Designing a minibinder against a ComF family protein

How can a small helical protein fit a surface where charged, polar and nonpolar groups lie side by side? This site on a ComF family protein from Finegoldia mixes lysines and arginines with threonines, exposed backbone and hydrophobic side chains, and a binder must compensate for the water it strips from each polar group. All structures and binding outcomes here are computed predictions, not measurements.

Target sequence: MRDFSFLFQKRCIICHEKKQYKYLLCEDCFDKLVFVDGYRDIDGTDCYFPLLHQGLTKKLIYDYKLSRKQVVRYFLADVVTDKIKQKNLQDYTLLKVPSTKSTINRRGFDHIHEIAREVAKNLDMEYLPDAIVKVKETKIQHNLSQLQRIENLQGAFELNADLSEKKILVLDDIVTTKNTLREIKKTLNENYADLKFVAVSSRSNEKY

Starting binder: NDEDYDDLLEDAEDALDYMFDESSDPDEVRDRFFREFGVNEDTSEEELQLYLQIFDDFVERRRRQ

Predicted starting complex, target first:
């Protein structure tokens, strides 16, 4: 059954007209992406990404996450796969940033899980989809300051697996304000010394 | 309301970021945003004010960039 999907991957997943060049895209669509040697520092923890979050990358993530165009997951997984290989992170145990059940129900699927599952398959990585759980729904409160919003996220995550002796790579889709990754780092760093992040894209790129 | 605010804010801001790339008219973007997030005449006043606050804060942040 899955072997038949190979025939449909020969045309660009965006334009549907031209032959694939790279990452399931034709050369014209591929050339609209902004690839970077992407880096963000999360309080002393490395976060890597292959794409700036602009132009066609914004459209692809919007189509995937909010319009549920699930074929896009293969593109997103392939670019993350190549970043993991570039940074020699294939021997890490893969985790994902969790969402609550209510969020998954609103979106209609667990979009980070679907990317992470494909990445783990591509690289034969150990993947623990439930190792980090979101245990606290952040509450809607009117007129919260920035500090109060950060405090509302405190304690939102718990570790639901034994990660002793493992090197940990956590996947997210877009790096924006870093607040979620910081809170995940606090949850994991108290127990483990070797943690890195990877994302599909970021709005900014920091120095190497 | 059992919706996780941080996840909702992330989804909303990602959507608005993309929608403003396609249209510079804030009224068009707001109408599209409400439509995509299911904000309509059946939406409670509290939920409507939440989405309005998200939209207005995003527009203000974008204006300063």
């Amino acid at each position: 059954m899955r072997d038949f999907s190979f025939l449909f991957q020969k045309r660009c997943i965006i334009c549907h007209e031209k032959k694939q060049y790279k990452y399931l895209l034709c050369e014209d669509c591929f050339d609209k992406l902004v690839f970077v040697d992407g880096y963000r520092d999360i309080d002393g923890t490395d976060c890597y990404f292959p794409l700036l979050h602009q132009g066609l990358t914004k459209k692809l993530i919007y189509d995937y996450k909010l319009s549920r165009k699930q074929v896009v997951r293969y593109f997103l997984a392939d670019v993350v796969t190549d970043k993991i290989k570039q940074k020699n992170l294939q021997d890490y145990t893969l985790l994902k940033v969790p969402s609550t059940k209510s969020t998954i129900n609103r979106r209609g699927f667990d979009h980070i899980h679907e990317i992470a599952r494909e990445v783990a398959k591509n690289l034969d990585m150990e993947y623990l989809p439930d190792a980090i759980v979101k245990v606290k729904e952040t509450k809607i409160q009117h007129n919260l300051s920035q500090l109060q919003r950060i405090e509302n996220l405190q304690g939102a995550f718990e570790l639901n697996a034994d990660l002793s002796e493992k090197k940990i790579l956590v996947l997210d889709d877009i790096v924006t304000t870093k607040n979620t990754l910081r809170e995940i780092k606090k949850t994991l760093n108290e127990n483990y010394a070797d943690l890195k992040f990877v994302a599909v894209s970021s709005r900014s790129n920091e120095k190497y | 309301n059992d919706e996780d605010y941080d996840d909702l804010l992330e989804d909303a801001e990602d959507a608005l970021d993309y929608m403003f790339d396609e249209s510079s008219d804030p009224d068009e973007v707001r109408d599209r945003f409400f439509r995509e997030f299911g904000v309509n005449e059946d939406t409670s006043e509290e939920e409507l004010q939440l989405y309005l606050q998200i939209f207005d804060d995003f527009v203000e942040r974008r204006r300063r960039q």

Each variant is made from, and compared with, the working design, meaning the best binder so far.

Q: Is a variant with lysine in place of Tyr5 and phenylalanine in place of Leu8 likely to gain or lose affinity?

A: It is likely to lose affinity, so the starting design stays. In the binder's first helix, Tyr5 lies against target Lys139 and Ile140 while its backbone hydrogen-bonds to Thr138, and Leu8 grazes target Arg106. The variant cannot be placed reliably, so neither edit can be singled out.

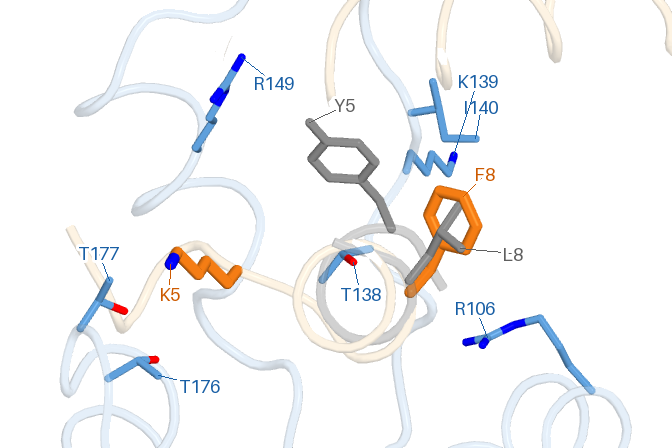
Lysine in place of Tyr5 and phenylalanine in place of Leu8, overlaid on the earlier pose, with old side chains gray, new ones orange and target residues, including Arg106, Lys139 and Ile140, blue. In every panel, a dashed line is a polar contact in that particular model; a bond that most other predictions lack is treated as absent in the text.

Q: Does putting isoleucine in place of Glu3 and glutamate in place of Asp6 sacrifice binding strength?

A: No, predicted strength improves, and both edits are kept. In the binder's opening loop, position 3 trades a salt bridge with target Arg106 for glancing contact with Glu137, Thr138 and Ile140. In the first helix, the longer Glu6 keeps the aspartate's contacts and forms a salt bridge with target Arg149, which binder Leu9 now also touches. That bridge may explain the gain, but the edits are not tested separately.

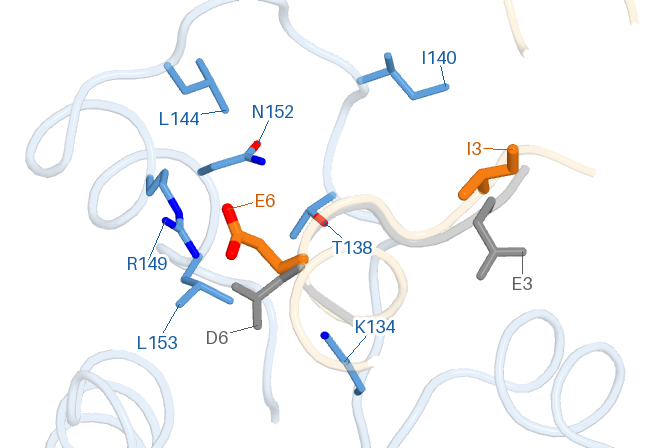
Glutamate in place of Asp6 and isoleucine in place of Glu3, with target Thr138, Ile140 and Arg149.

Q: Does a variant with serine in place of Asp4, phenylalanine in place of Leu9, leucine in place of Tyr18 and glutamine in place of Met19 hold the target more tightly?

A: Seemingly not; its predicted grip loosens greatly, and the edits are dropped. Binder Asp4 pairs with target Lys134 and hydrogen-bonds to Thr138, Leu9 meets target Arg149, and Tyr18 and Met19 both lean on target Tyr62. No dependable bound arrangement emerges to show which change matters most.

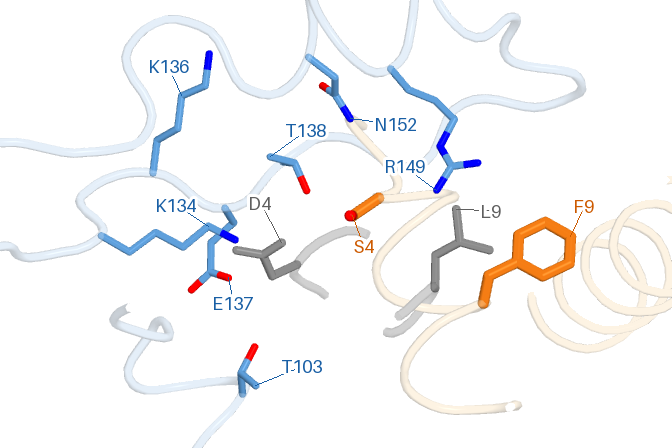
Serine in place of Asp4 and phenylalanine in place of Leu9, overlaid on the earlier pose near target Lys134, Thr138 and Arg149.

Q: With glutamate in place of Asp7, is affinity likely to rise or fall?

A: Likely neither; predicted affinity holds, and Asp7 stays. Both acids reach from the first helix to target Thr103 and Lys134. Glutamate adds contact with target Ser99 and hydrogen bonds to Thr100, while binder Glu6 leaves target Leu153. Added contacts need not bring a net gain.

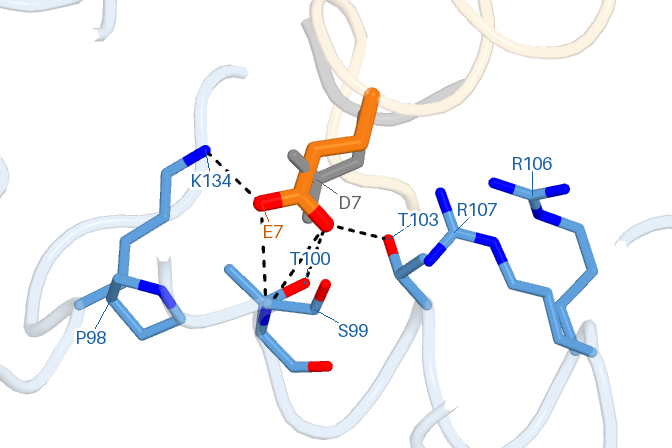
Glutamate in place of Asp7, with target Ser99, Thr100, Thr103 and Lys134.

Q: Does leucine in place of Asp14 sacrifice binding strength?

A: No, computed strength improves, and Leu14 joins the working design. Asp14, in the first helix, forms salt bridges with target Lys65 and Arg203 but sits near the like charge of Asp173. Leucine instead nestles against target Tyr62, Leu66 and Ile174. Covering nonpolar surface and relieving repulsion probably outweigh the lost bridges.

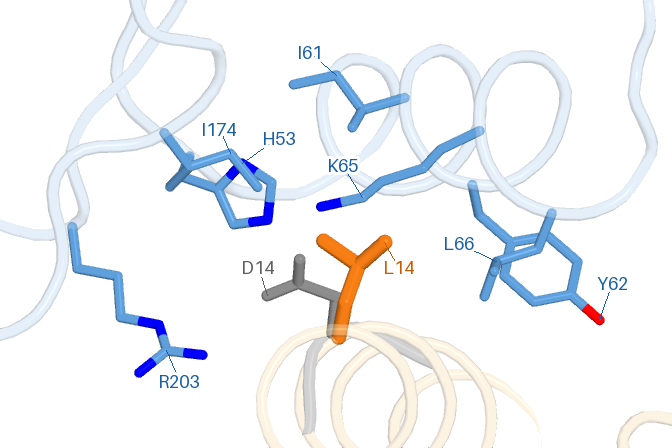
Leucine in place of Asp14, with target Tyr62, Lys65, Leu66 and Ile174.

Q: Does a variant with glutamate in place of Asp7, tyrosine in place of Phe33, glutamine in place of Glu36 and methionine in place of Leu50 hold on more tightly?

A: Seemingly yes; its modelled grip tightens, and all four edits carry forward. Glu7 again reaches target Ser99 and Thr100. In the second helix, Tyr33 makes no lasting contact, while Gln36 keeps a hydrogen bond to target Tyr62, now presses against that residue and Leu66, and bonds to the Leu66 backbone. Met50, in the third helix, touches target Ile140 as leucine does. Binder Glu10 loses both a bridge to target Lys65 and its closeness to Asp173. No edit can take sole credit.

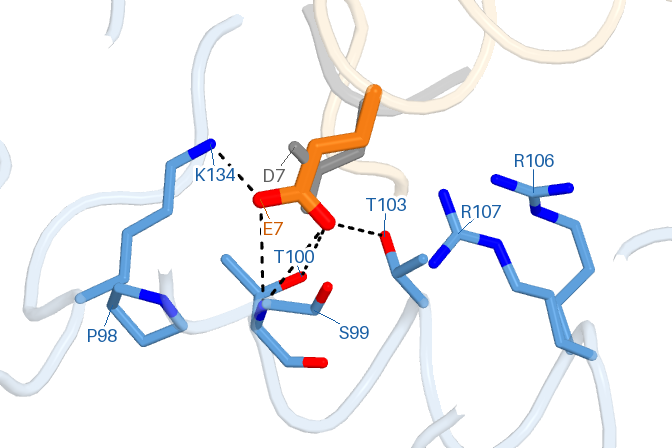
Glutamate in place of Asp7, one edit of this variant, with target Ser99, Thr100 and Lys134.

Q: Is a variant with histidine in place of Glu7 likely to gain or lose affinity?

A: It is predicted to lose affinity, so Glu7 stays. Histidine still hydrogen-bonds to target Thr103 and Lys134, but the salt bridge to Lys134 and the bond to the Thr100 backbone disappear. Since aspartate and glutamate fare alike when compared directly, their shared negative charge is probably what counts.

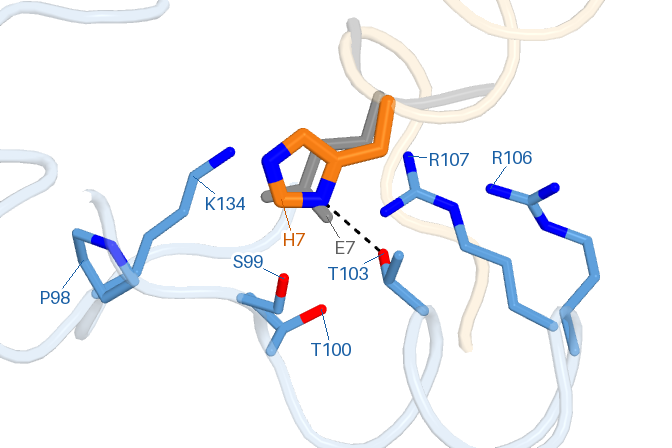
Histidine in place of Glu7, with target Thr100, Thr103 and Lys134.

Q: Does proline in place of Asp17 sacrifice binding strength?

A: Yes, a great deal of predicted strength is sacrificed, and Asp17 stays. Its salt bridges to target Lys58 and Arg203 vanish, and proline finds no lasting partner. Binder Asp21 also loses target Lys58, and binder Met19 leaves target Tyr62. Proline lacks the amide hydrogen that helices rely on, so distortion of the first helix may compound the lost charge.

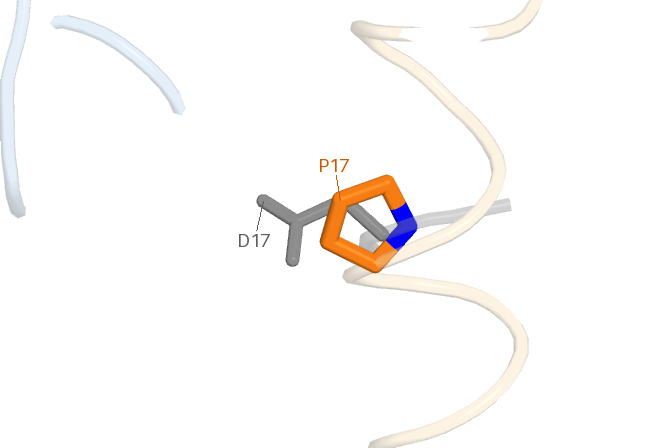
Proline in place of Asp17, with the old binder overlaid on the new pose and no target residue near enough to draw.

Q: Does a variant with tryptophan in place of Ala15 hold the target more tightly?

A: Seemingly not; its computed grip is far looser, and Ala15 stays. This first-helix alanine sits against target Tyr62. Tryptophan touches target Leu66 as well, but binder Leu14 loses its packing with Tyr62 and binder Gln36 its hydrogen bond to it. The large ring probably crowds a close-fitting spot.

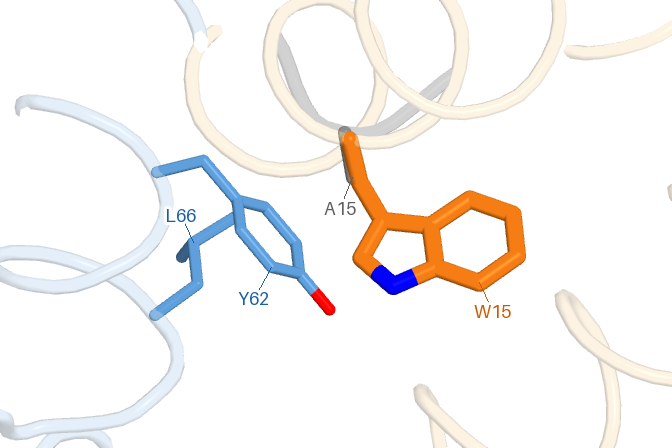
Tryptophan in place of Ala15, with target Tyr62 and Leu66.

Q: Is tryptophan in place of Arg32 likely to raise or lower affinity?

A: Likely neither; affinity is expected to hold, and Arg32 stays. From the second helix, arginine only brushes target Tyr62, whereas tryptophan hydrogen-bonds to it. The contacts do not explain why this brings no benefit.

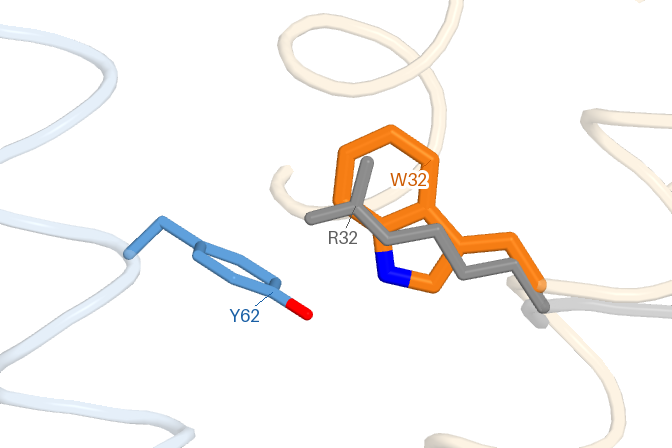
Tryptophan in place of Arg32, with target Tyr62.

Q: Does proline in place of Asp2 sacrifice binding strength?

A: No, predicted strength is preserved, though the edit is not adopted. A backbone hydrogen bond to target Ser102 gives way to contact with target Glu137. Unlike position 17, this position lies in a loop, which plausibly accommodates proline more easily.

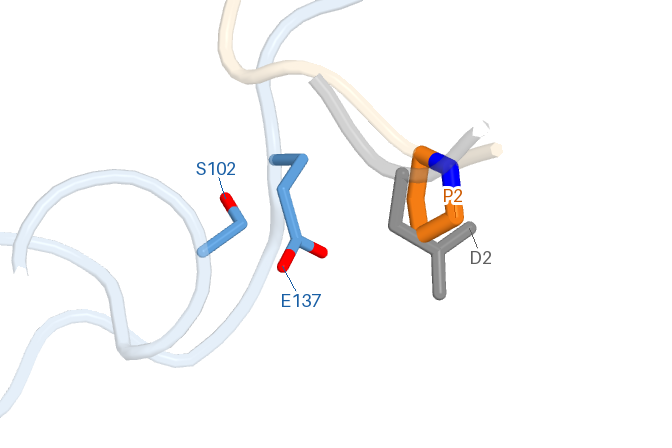
Proline in place of Asp2, with target Ser102 and Glu137.

Q: Does a variant with methionine in place of Leu14 hold on more tightly?

A: Seemingly not; its modelled grip stays similar, and Leu14 remains. Methionine covers target Tyr62 and Leu66 as leucine does, and also touches Lys65. This suggests that nonpolar character matters more here than exact shape.

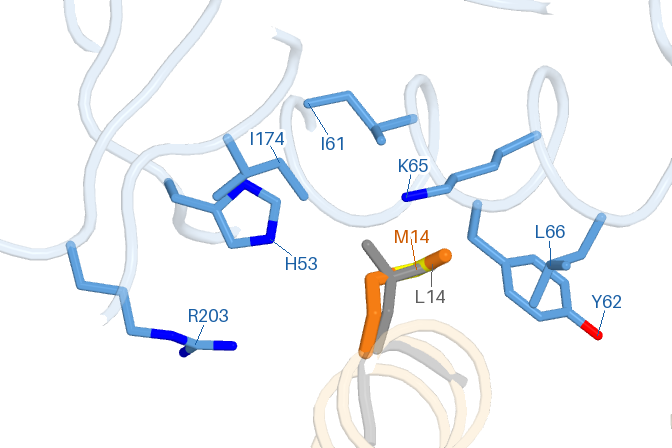
Methionine in place of Leu14, with target Tyr62, Lys65 and Leu66.

Q: Is a variant with glutamine in place of Tyr5 likely to gain or lose affinity?

A: Likely neither; computed affinity holds, and Tyr5 stays. Glutamine keeps the backbone-to-backbone bond with target Thr138 and still rests on Lys139 and Ile140. It loses target Leu144 and another bond to Thr138, but bonds to the Ile140 backbone. The aromatic ring appears dispensable.

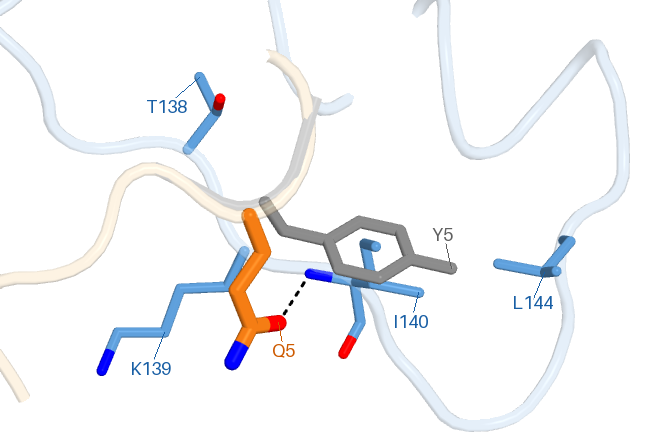
Glutamine in place of Tyr5, with target Thr138, Lys139, Ile140 and Leu144.

Q: Does combining arginine in place of Glu7, glutamate in place of Asp17, isoleucine in place of Phe37 and tyrosine in place of Met50 sacrifice binding strength?

A: Yes, predicted strength falls sharply, and the edits are dropped. In the working design, Glu7 pairs with target Lys134 and Asp17 with target Lys58 and Arg203. Phe37, in the second helix, skims target Leu66 and Arg106, and Met50 meets target Ile140. Reversing the charge beside Lys134 is a plausible cause, but the variant has no trustworthy placement and any of its edits could contribute.

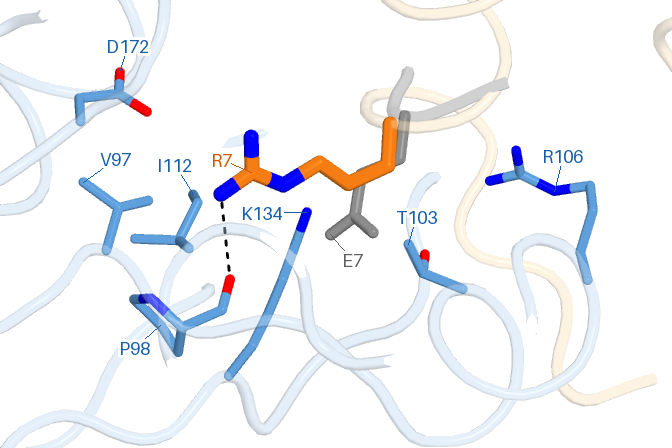
Arginine in place of Glu7, with target Thr103, Arg106 and Lys134.

Q: Does a variant with glutamine in place of Leu8 and tryptophan in place of Phe37 hold the target more tightly?

A: Seemingly not; its predicted grip loosens, and neither edit is kept. Gln8 lies against target Arg106 as leucine does, while Trp37 retains only a faint touch on target Leu66. Binder Glu13 even gains a salt bridge with target Arg149, so the contacts leave the loss unexplained.

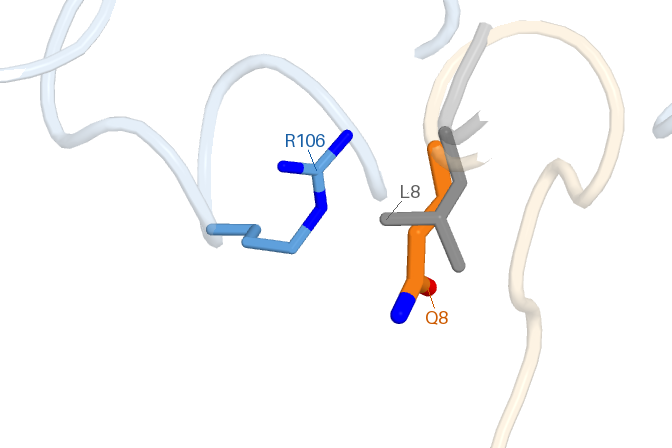
Glutamine in place of Leu8, with target Arg106.

Q: With phenylalanine in place of Tyr18, is affinity likely to rise or fall?

A: Likely neither; affinity is expected to hold, and Tyr18 stays. Near the end of the first helix, either ring lies across target Lys58, Lys59 and Tyr62, so the hydroxyl seems to add little.

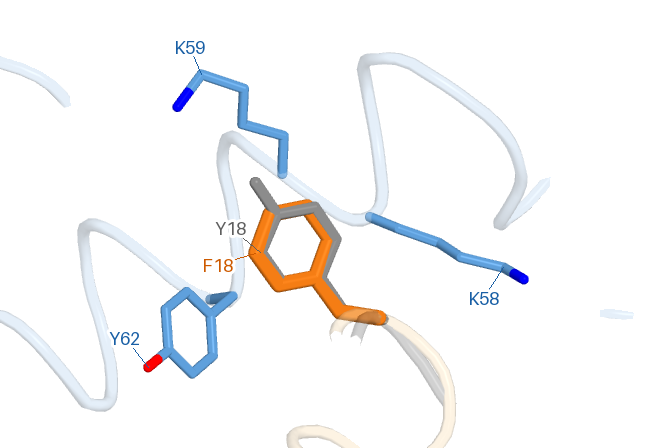
Phenylalanine in place of Tyr18, with target Lys58, Lys59 and Tyr62.

Q: Does leucine in place of Tyr18 sacrifice binding strength?

A: No, modelled strength is preserved, and the working design is unchanged. Leucine keeps contact with target Lys59 and Tyr62 but not Lys58, and binder Leu14 slips off Tyr62. This edit alone therefore probably does not explain the large loss in the earlier variant containing it, although the surrounding design differs.

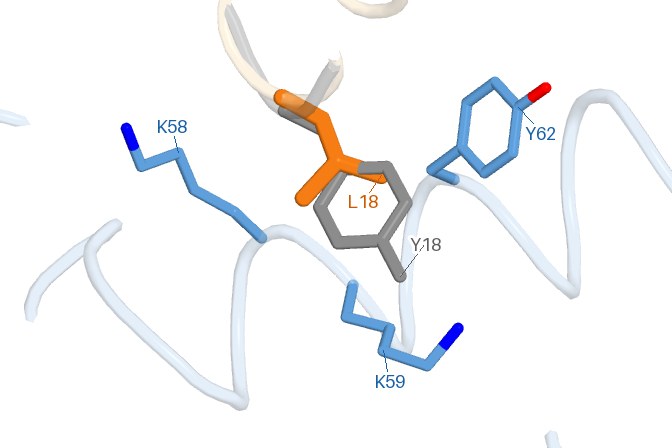
Leucine in place of Tyr18, with target Lys58, Lys59 and Tyr62.

The best design overall is the sixth variant, which is predicted to bind far better than the start. It carries Ile3, Glu6, Glu7, Leu14, Tyr33, Gln36 and Met50.

Final binder: NDIDYEELLEDAELALDYMFDESSDPDEVRDRYFRQFGVNEDTSEEELQMYLQIFDDFVERRRRQ

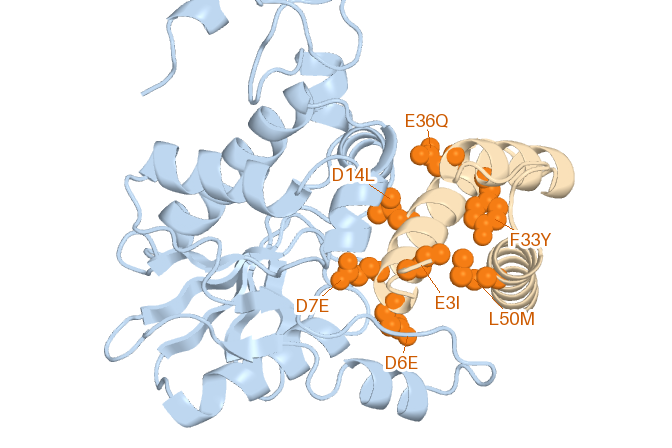
The final complex, with the target pale blue, the binder pale orange and side chains that differ from the start as orange spheres.

For this target, the predictions favor acidic side chains along the binder's first helix and the loop before it. Asp4 and Glu7 meet target Lys134, Glu6 meets target Arg149, and Asp17 meets target Lys58 and Arg203. Binder Asp11, bridging target Lys65, Arg106 and Arg107, and binder Asp21, paired with target Lys58, fit this pattern but are never edited. The backbone at binder positions 5 and 6 adds hydrogen bonds to target Thr138.

Around target Tyr62 and Leu66, the predictions favor close nonpolar packing, with leucine or methionine at binder position 14, a small residue at 15, and an aromatic ring or leucine at 18. Binder Gln36 supplies hydrogen bonds there, though its own contribution is not isolated. Positions 2 and 32 tolerate the edits tried, and position 5 accepts glutamine. The changes that the predictions most clearly discourage are removing the negative charge at 7, returning to aspartate at 14, forcing a bulky ring into 15 and putting proline in place of Asp17.